Interviewer: The target is a gelsolin-like domain-containing protein from a Thorarchaeota archaeon, possibly just one domain of it.

Target sequence: MATAYQMHDDGTTEEVKFEKSGLSDDGVYCIVDDSSKSIFLWKGRNADVRSKFVGARAASQIRSQHGNGYRVHPIDAGEEPSDFWDSFD

Starting nanobody sequence: DVQLQESGGGLVQAGGSLRLSCAASGSISSLLFMGWWRQAPGKEREFVARITTSGNTYLADSVKGRFTISIDSAENTLALQMNRLKPEDTAVYYCFAFNFTEYWGQGTQVTVSS

This is the structural model for those sequences.
Amino acid sequence: MATAYQMHDDGTTEEVKFEKSGLSDDGVYCIVDDSSKSIFLWKGRNADVRSKFVGARAASQIRSQHGNGYRVHPIDAGEEPSDFWDSFD
Amino acid sequence: DVQLQESGGGLVQAGGSLRLSCAASGSISSLLFMGWWRQAPGKEREFVARITTSGNTYLADSVKGRFTISIDSAENTLALQMNRLKPEDTAVYYCFAFNFTEYWGQGTQVTVSS
């Protein structure tokens, strides 16, 4: 099961229950998948510049606290790799 | 601001068990996750375990199956149950908490004798 963090444009961040169809085009998400040791930085089409910047910094900080072997994968909405959605079933 | 205080460290024989506790106070509602790191003499600090606010846990491969991480939300206390301890587990164990600021306890010594 992946853990999702939603980044808000006012600088706040919260853990959210992640569902495959639930990513908002207005949002920035850090999605941690422990099985693949991946942190996906998912950036919605309408996310503002501040949220994208906060998300990038957050992904790096989250990675540093998750132990060895985790990698950050930036993803723009609509350009997801084919295996991205499979890691959440 | 978050304050963390570890307890429960000590000396234990190999194969034994020990339970560490970390009391959290202050602005804890903003934390994203808490966990444990450890540092043996002359080595770098090593990840042990973490738990998220929804209860998702992850443990380092070296402790998987032997250690369990949990949180008592009523007491705001993070716990690490350590079973089947080995001399290699000897270290100072640090509680940490994260909300893009890193909060660290002062550490508690765990010594596992053979």

Designer: Every structure and binding effect discussed here is a computed prediction, not a measurement.

Interviewer: The first trial is N56Y in the binder's CDR2, numbering straight along the chain. Is predicted binding worse or better?

Designer: Better. With Asn56, the nanobody has no reliably modelled position on the target. Tyr56 lies against the target's Met1 and Asp34 and hydrogen-bonds to Asp34, so a ring with a polar tip seems to suit this mixed surface. This design becomes the parent sequence, the one that new replacements are made in and compared with.

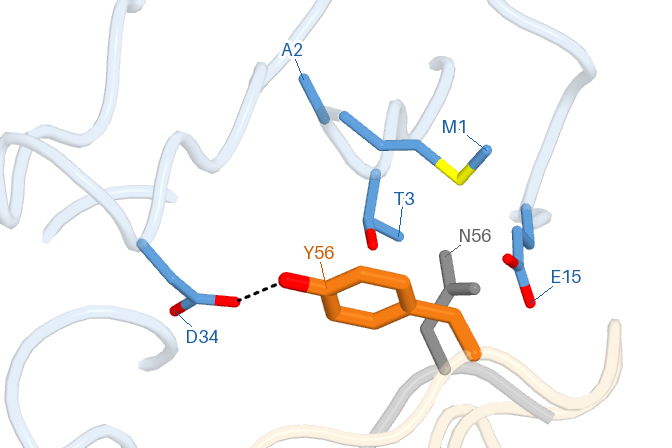
N56Y beside the target's Met1, Thr3, Glu15 and Asp34, with the old side chain gray, the new one orange and target residues blue. The close-ups each come from a single predicted structure, whose polar contacts are dashed; a bond that most other predictions lack is treated as absent in the text.

Interviewer: Would E102S, in CDR3, help or hurt the predicted interaction?

Designer: Neither, really. Glu102 rests against the target's helical Gln65 and hydrogen-bonds to it, while the shorter serine hardly reaches it. That contact appears dispensable, and the parent sequence stays as it is.

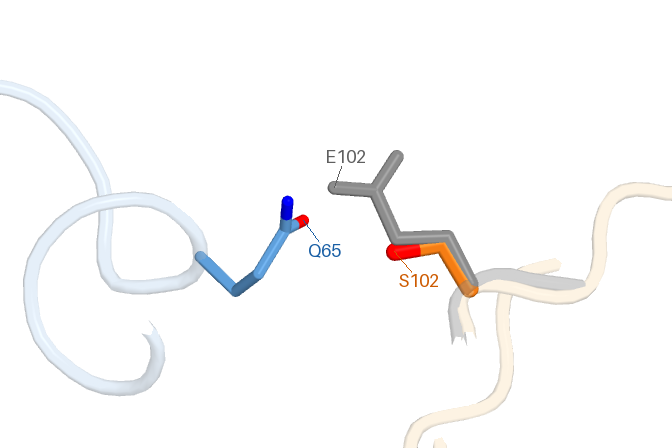
E102S next to the target's Gln65.

Interviewer: What impact does F96I, also in CDR3, have on predicted binding strength?

Designer: It is about the same. Phe96 leans on the target's Gln65, which isoleucine only grazes. The binder's framework residue Trp37 picks up contact with the target's Gly67, perhaps offsetting the loss. Phe96 stays.

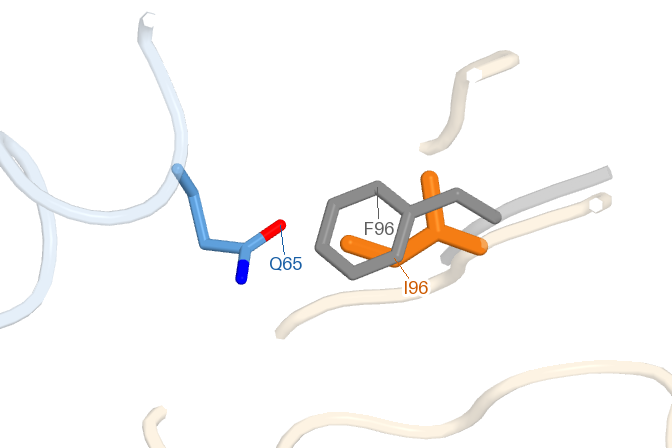
F96I next to the target's Gln65.

Interviewer: Can you tell me whether F100S, in the same loop, damages the interface?

Designer: Yes, binding is predicted to suffer. Phe100 covers a patch formed by the target's strand residue Thr13 and helix residues Ala58, Gln61 and Ile62, and its backbone hydrogen-bonds to Gln61. With serine, no convincing complex emerges. The patch probably needs a large nonpolar cover, and nothing here takes over that job. Phe100 stays.

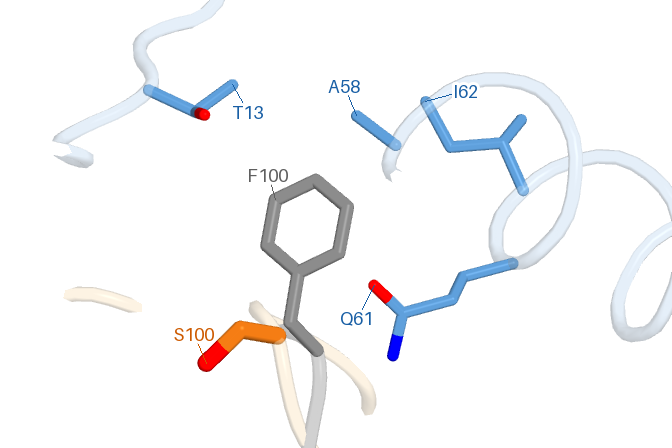
F100S, laid onto the parent sequence's pose, by the target's Thr13, Ala58, Gln61 and Ile62.

Interviewer: Is modelled binding worse or better with F98Q, two residues earlier?

Designer: Worse. Phe98 sits against Gln61 and Gln65 on the target's helix, and with glutamine the binder's placement becomes uncertain. A flat, rigid ring presumably supports that helix better than a flexible polar chain does. The replacement is dropped.

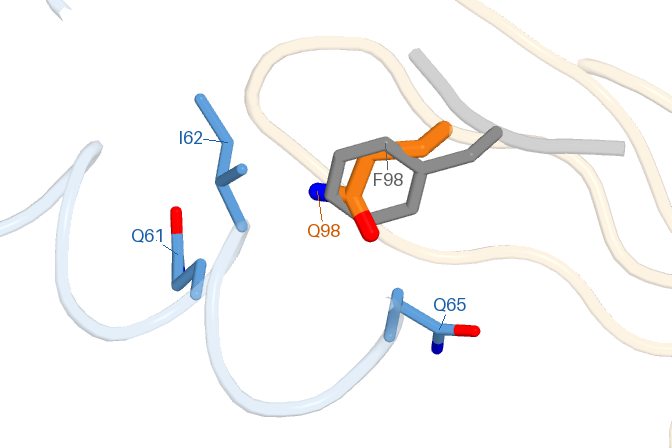
F98Q by the target's Gln61, Ile62 and Gln65.

Interviewer: Would S54R, in CDR2, help or hurt?

Designer: It is predicted to help. Ser54 hydrogen-bonds to the target's Glu15 through both backbone and side chain. Arginine keeps the backbone bond and trades the other for contact along Glu15, Val16 and Lys17. Its positive charge may suit the acidic neighbourhood of Glu15, although no salt bridge is modelled. Arg54 joins the parent sequence.

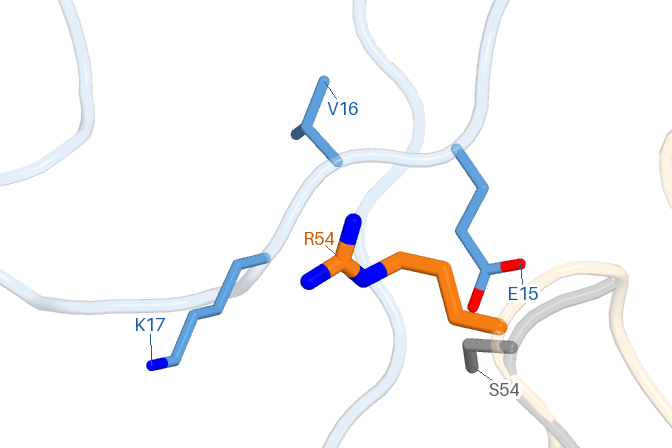
S54R by the target's Glu15, Val16 and Lys17.

Interviewer: The next trial combines T53R and R54S in CDR2 with F100L in CDR3. How is binding strength affected?

Designer: Predicted strength decreases. Arg53 keeps the backbone bond to the target's Glu15 but lacks threonine's side-chain bond. Ser54 regains its own bond to Glu15 while giving up arginine's packing. Leu100 still covers Thr13 and Ala58, but holds Gln61 only by a backbone bond and misses Ile62. Undoing the helpful S54R probably contributes, though the three effects can't be separated. None is kept.

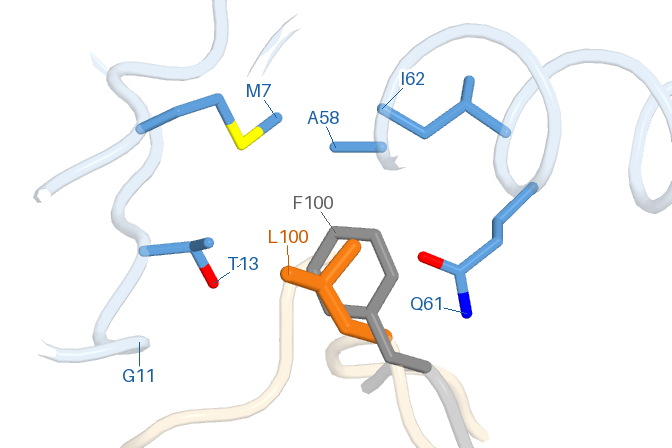
F100L by the target's Thr13, Ala58, Gln61 and Ile62.

Interviewer: Do R54Y, F100Y and E102D together damage the interface?

Designer: Yes, predicted binding suffers badly. Tyr54 touches the same target residues as arginine, without the charge. Tyr100 gains hydrogen bonds to Thr13 and Gln61 but loses Ile62. Asp102 keeps the bond to Gln65 without resting against it, and the binder's Tyr56 no longer packs against the target's Asp34. These modest shifts don't fully explain so large a drop, and no single replacement can be blamed. The parent sequence stands.

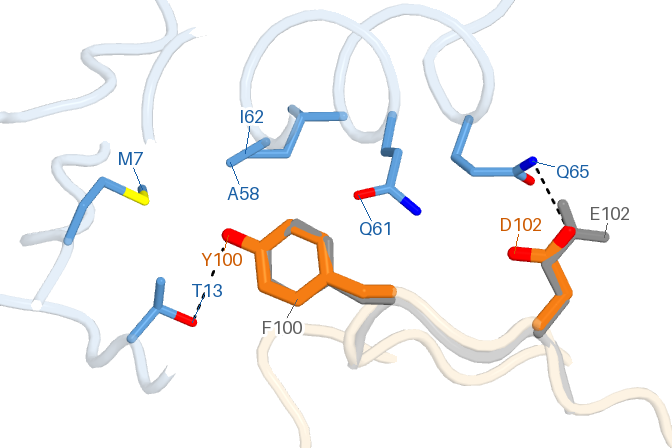
F100Y and E102D by the target's Thr13, Ala58, Gln61, Ile62 and Gln65.

Interviewer: Is predicted binding worse or better with F98W, in CDR3?

Designer: Worse. Tryptophan meets the same target residues that Phe98 now does, Gln61, Ile62 and Gln65, while the binder's Phe100 loses touch with Ile62. The larger ring may crowd its aromatic neighbour without adding anything itself. It isn't carried forward.

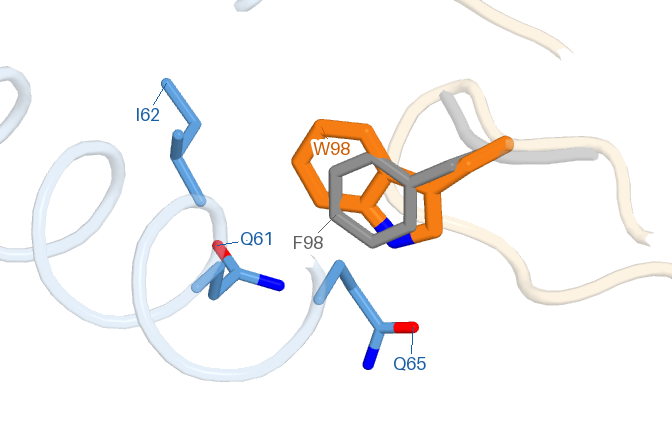
F98W by the target's Gln61, Ile62 and Gln65.

Interviewer: Would L32D, in CDR1, help or hurt?

Designer: It is predicted to hurt a great deal. Leu32 nestles against Tyr5 and Thr13 on the target's strands, and the aspartate variant has no dependable pose. Burying a charge there would be costly, and the target's nearby Glu14 and Glu15 may repel it too. Leu32 stays.

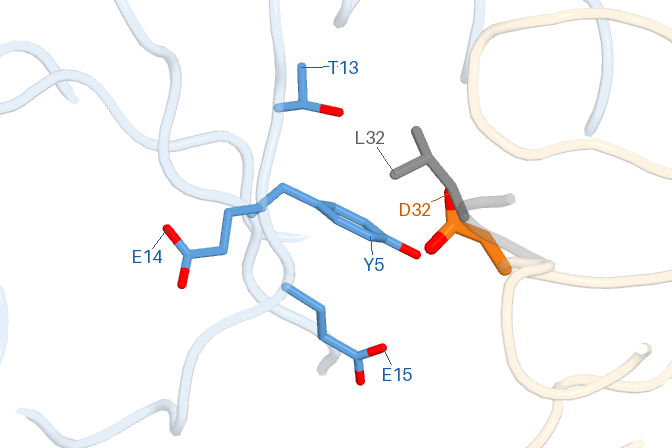
L32D by the target's Tyr5, Thr13, Glu14 and Glu15.

Interviewer: What is the impact of R50K and Y58M in CDR2, combined with F100E in CDR3?

Designer: Predicted binding strength falls sharply. In the parent sequence, Arg50 forms a salt bridge with the target's Asp34 and lies against His66, Tyr58 rests on Asp34, and Phe100 covers the patch around Ala58. The variant can't be placed with confidence. Lysine offers fewer hydrogen bonds, methionine lacks a ring, and glutamate brings charge to a largely nonpolar spot, so any of them could be responsible. All are discarded.

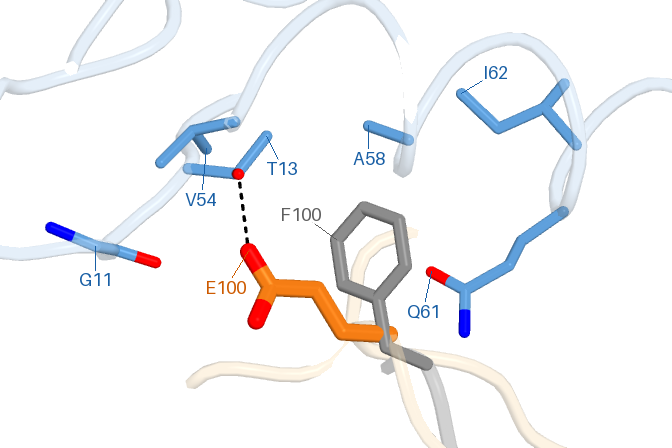
F100E by the target's Thr13, Ala58, Gln61 and Ile62.

Interviewer: Would T53S in CDR2, with F98W and F100N in CDR3, damage the interface?

Designer: No, it is predicted to benefit binding. Ser53 keeps both of threonine's bonds to the target's Glu15. Trp98 leaves Gln65, hydrogen-bonds to Gln61 and takes over Phe100's patch of Thr13, Ala58, Gln61 and Ile62. Asn100 instead bonds to Thr13 and the backbone of Gly11. Elsewhere, the binder's Phe33 gains contact with Tyr5 and Ile62, and Trp37 bonds to the backbone of Gln65, while Glu102 loses its bond to that residue.

Since F98W alone is predicted to hurt, my inference is that the smaller residue at 100 makes room for the tryptophan, though T53S may contribute too. All three enter the parent sequence.

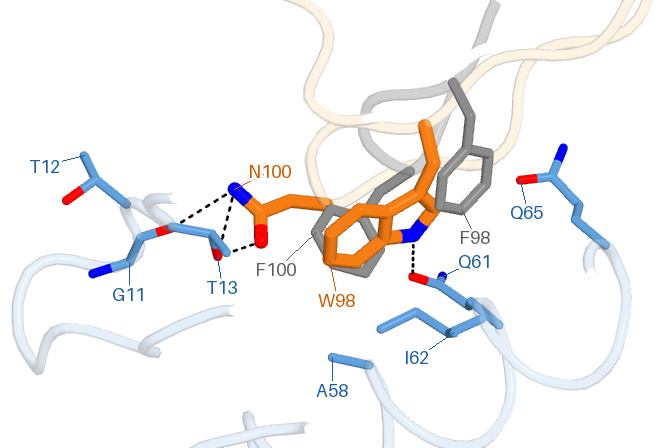
F98W and F100N by the target's Gly11, Thr13, Ala58, Gln61, Ile62 and Gln65.

Interviewer: Is modelled binding worse or better with W98G?

Designer: Far worse. Glycine vacates the whole patch that tryptophan fills and only brushes the target's Gln65. The binder's Phe33 loses Ile62, and Trp37 loses its hold on Gln65. New backbone bonds from binder residues 99 and 100 to the helix apparently can't make up for the buried ring. Trp98 stays.

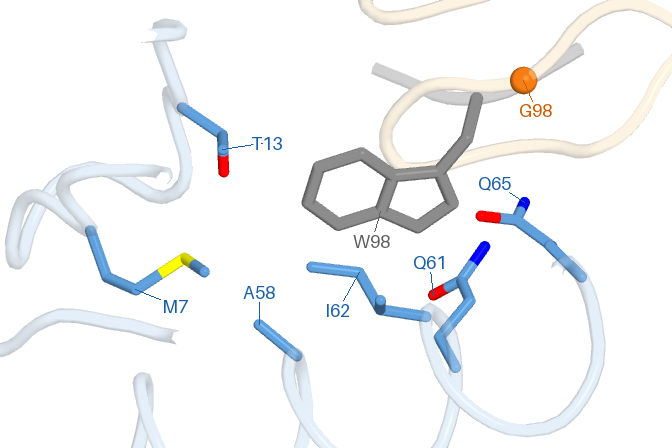
W98G by the target's Thr13, Ala58, Gln61, Ile62 and Gln65.

Interviewer: Would Y56N, restoring the original CDR2 residue, help or hurt?

Designer: Hurt, according to the prediction. Tyr56 now lies on the target's Met1 and Thr3 and bonds to Asp34, whereas asparagine makes only glancing contact with Thr3 and Glu15. The binder's Arg54 gains a bond to the backbone of Glu15, but tyrosine's reach seems to matter more. Tyr56 is retained.

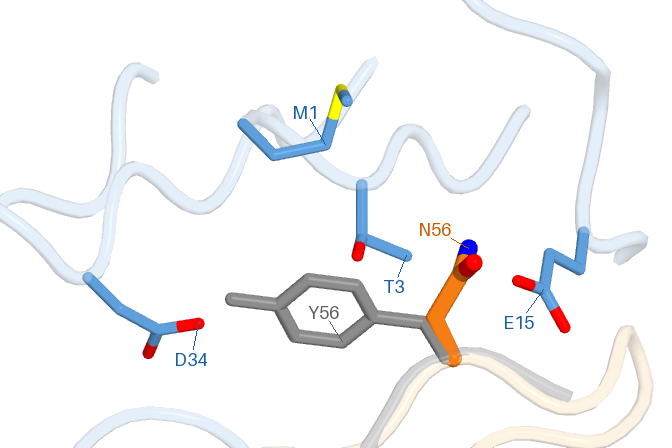
Y56N by the target's Met1, Thr3, Glu15 and Asp34.

Interviewer: How does T52P, in the same loop, affect binding strength?

Designer: Predicted strength drops steeply. Thr52 hydrogen-bonds to the target's Glu15, and with proline there is no trustworthy pose. Proline has no hydroxyl or backbone NH to donate, and it may also distort the turn that presents binder residues 53 and 54 to the same glutamate. The parent sequence is unchanged.

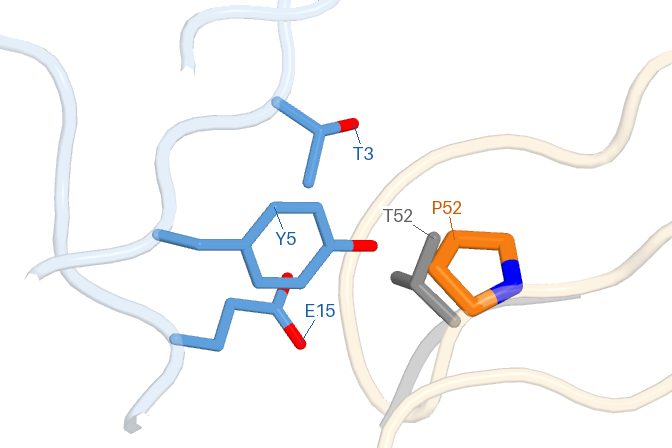
T52P by the target's Thr3, Tyr5 and Glu15.

Interviewer: Does R54Y on its own damage the interface?

Designer: Yes, predicted binding suffers severely. Tyrosine keeps arginine's contacts with the target's Glu15, Val16 and Lys17, and even adds a bond to the backbone of Glu15, so local contacts don't explain it. The lost positive charge may matter. Farther off, the binder's Phe33 loses Ile62, and Trp37 and Ala97 lose bonds to Gln65, although Glu102 regains one. That suggests a shifted fit against the helix. Arg54 stays.

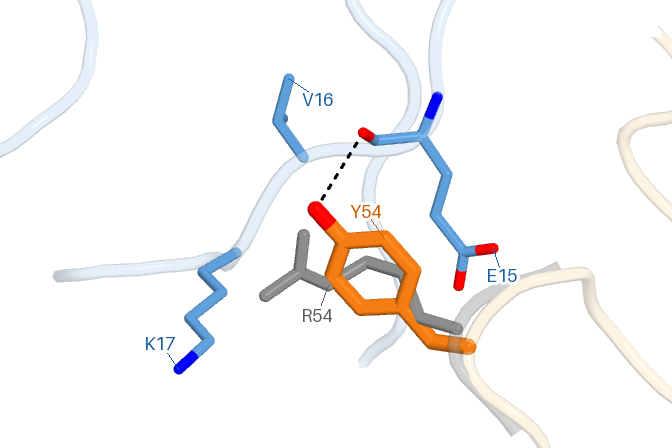
R54Y by the target's Glu15, Val16 and Lys17.

Interviewer: Is predicted binding worse or better with T52S, in CDR2?

Designer: Better. Serine preserves the hydrogen bond to the target's Glu15. The gains are distant, in the binder's framework: Trp37 now touches the target's Asn68, and the backbones of Arg45 and Phe47 bond to it. Removing a methyl group may let the nanobody settle a little differently, though the local contacts don't show how. Ser52 is kept.

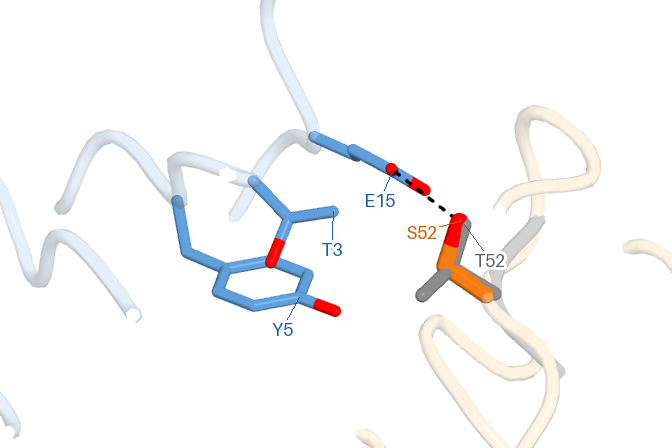
T52S by the target's Thr3, Tyr5 and Glu15.

Interviewer: Which design comes out best overall?

Designer: That one, carrying T52S, T53S, S54R, N56Y, F98W and F100N. It is predicted to bind far better than the starting nanobody, with a confidently modelled interface.

Final sequence: DVQLQESGGGLVQAGGSLRLSCAASGSISSLLFMGWWRQAPGKEREFVARISSRGYTYLADSVKGRFTISIDSAENTLALQMNRLKPEDTAVYYCFAWNNTEYWGQGTQVTVSS

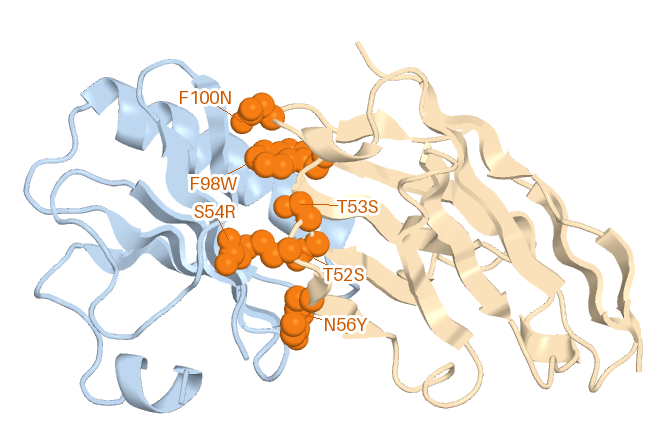
The whole final complex, with the target pale blue, the binder pale orange and side chains that differ from the start as orange spheres.

Interviewer: So what does this target want from a binder?

Designer: The predictions favor one large aromatic side chain on the target's Thr13, Ala58, Gln61 and Ile62, best supplied by Trp98 with a smaller, polar Asn100 beside it. Nonpolar Leu32 and Phe33 extend that cover to the target's Tyr5.

In CDR2, they favor small hydroxyl side chains at 52 and 53 bonding to the target's Glu15, arginine at 54, and tyrosine at 56 reaching Asp34. The binder's Arg50 and Tyr58 also meet Asp34, and its framework lies along target residues Gln65 to Asn68, though those contributions aren't isolated. Binder positions 96 and 102 each tolerate the smaller residue tried.

The predictions argue against an acid at 32, proline at 52, tyrosine at 54, tryptophan at 98 alongside Phe100, and leaving the patch between the target's strand and helix uncovered.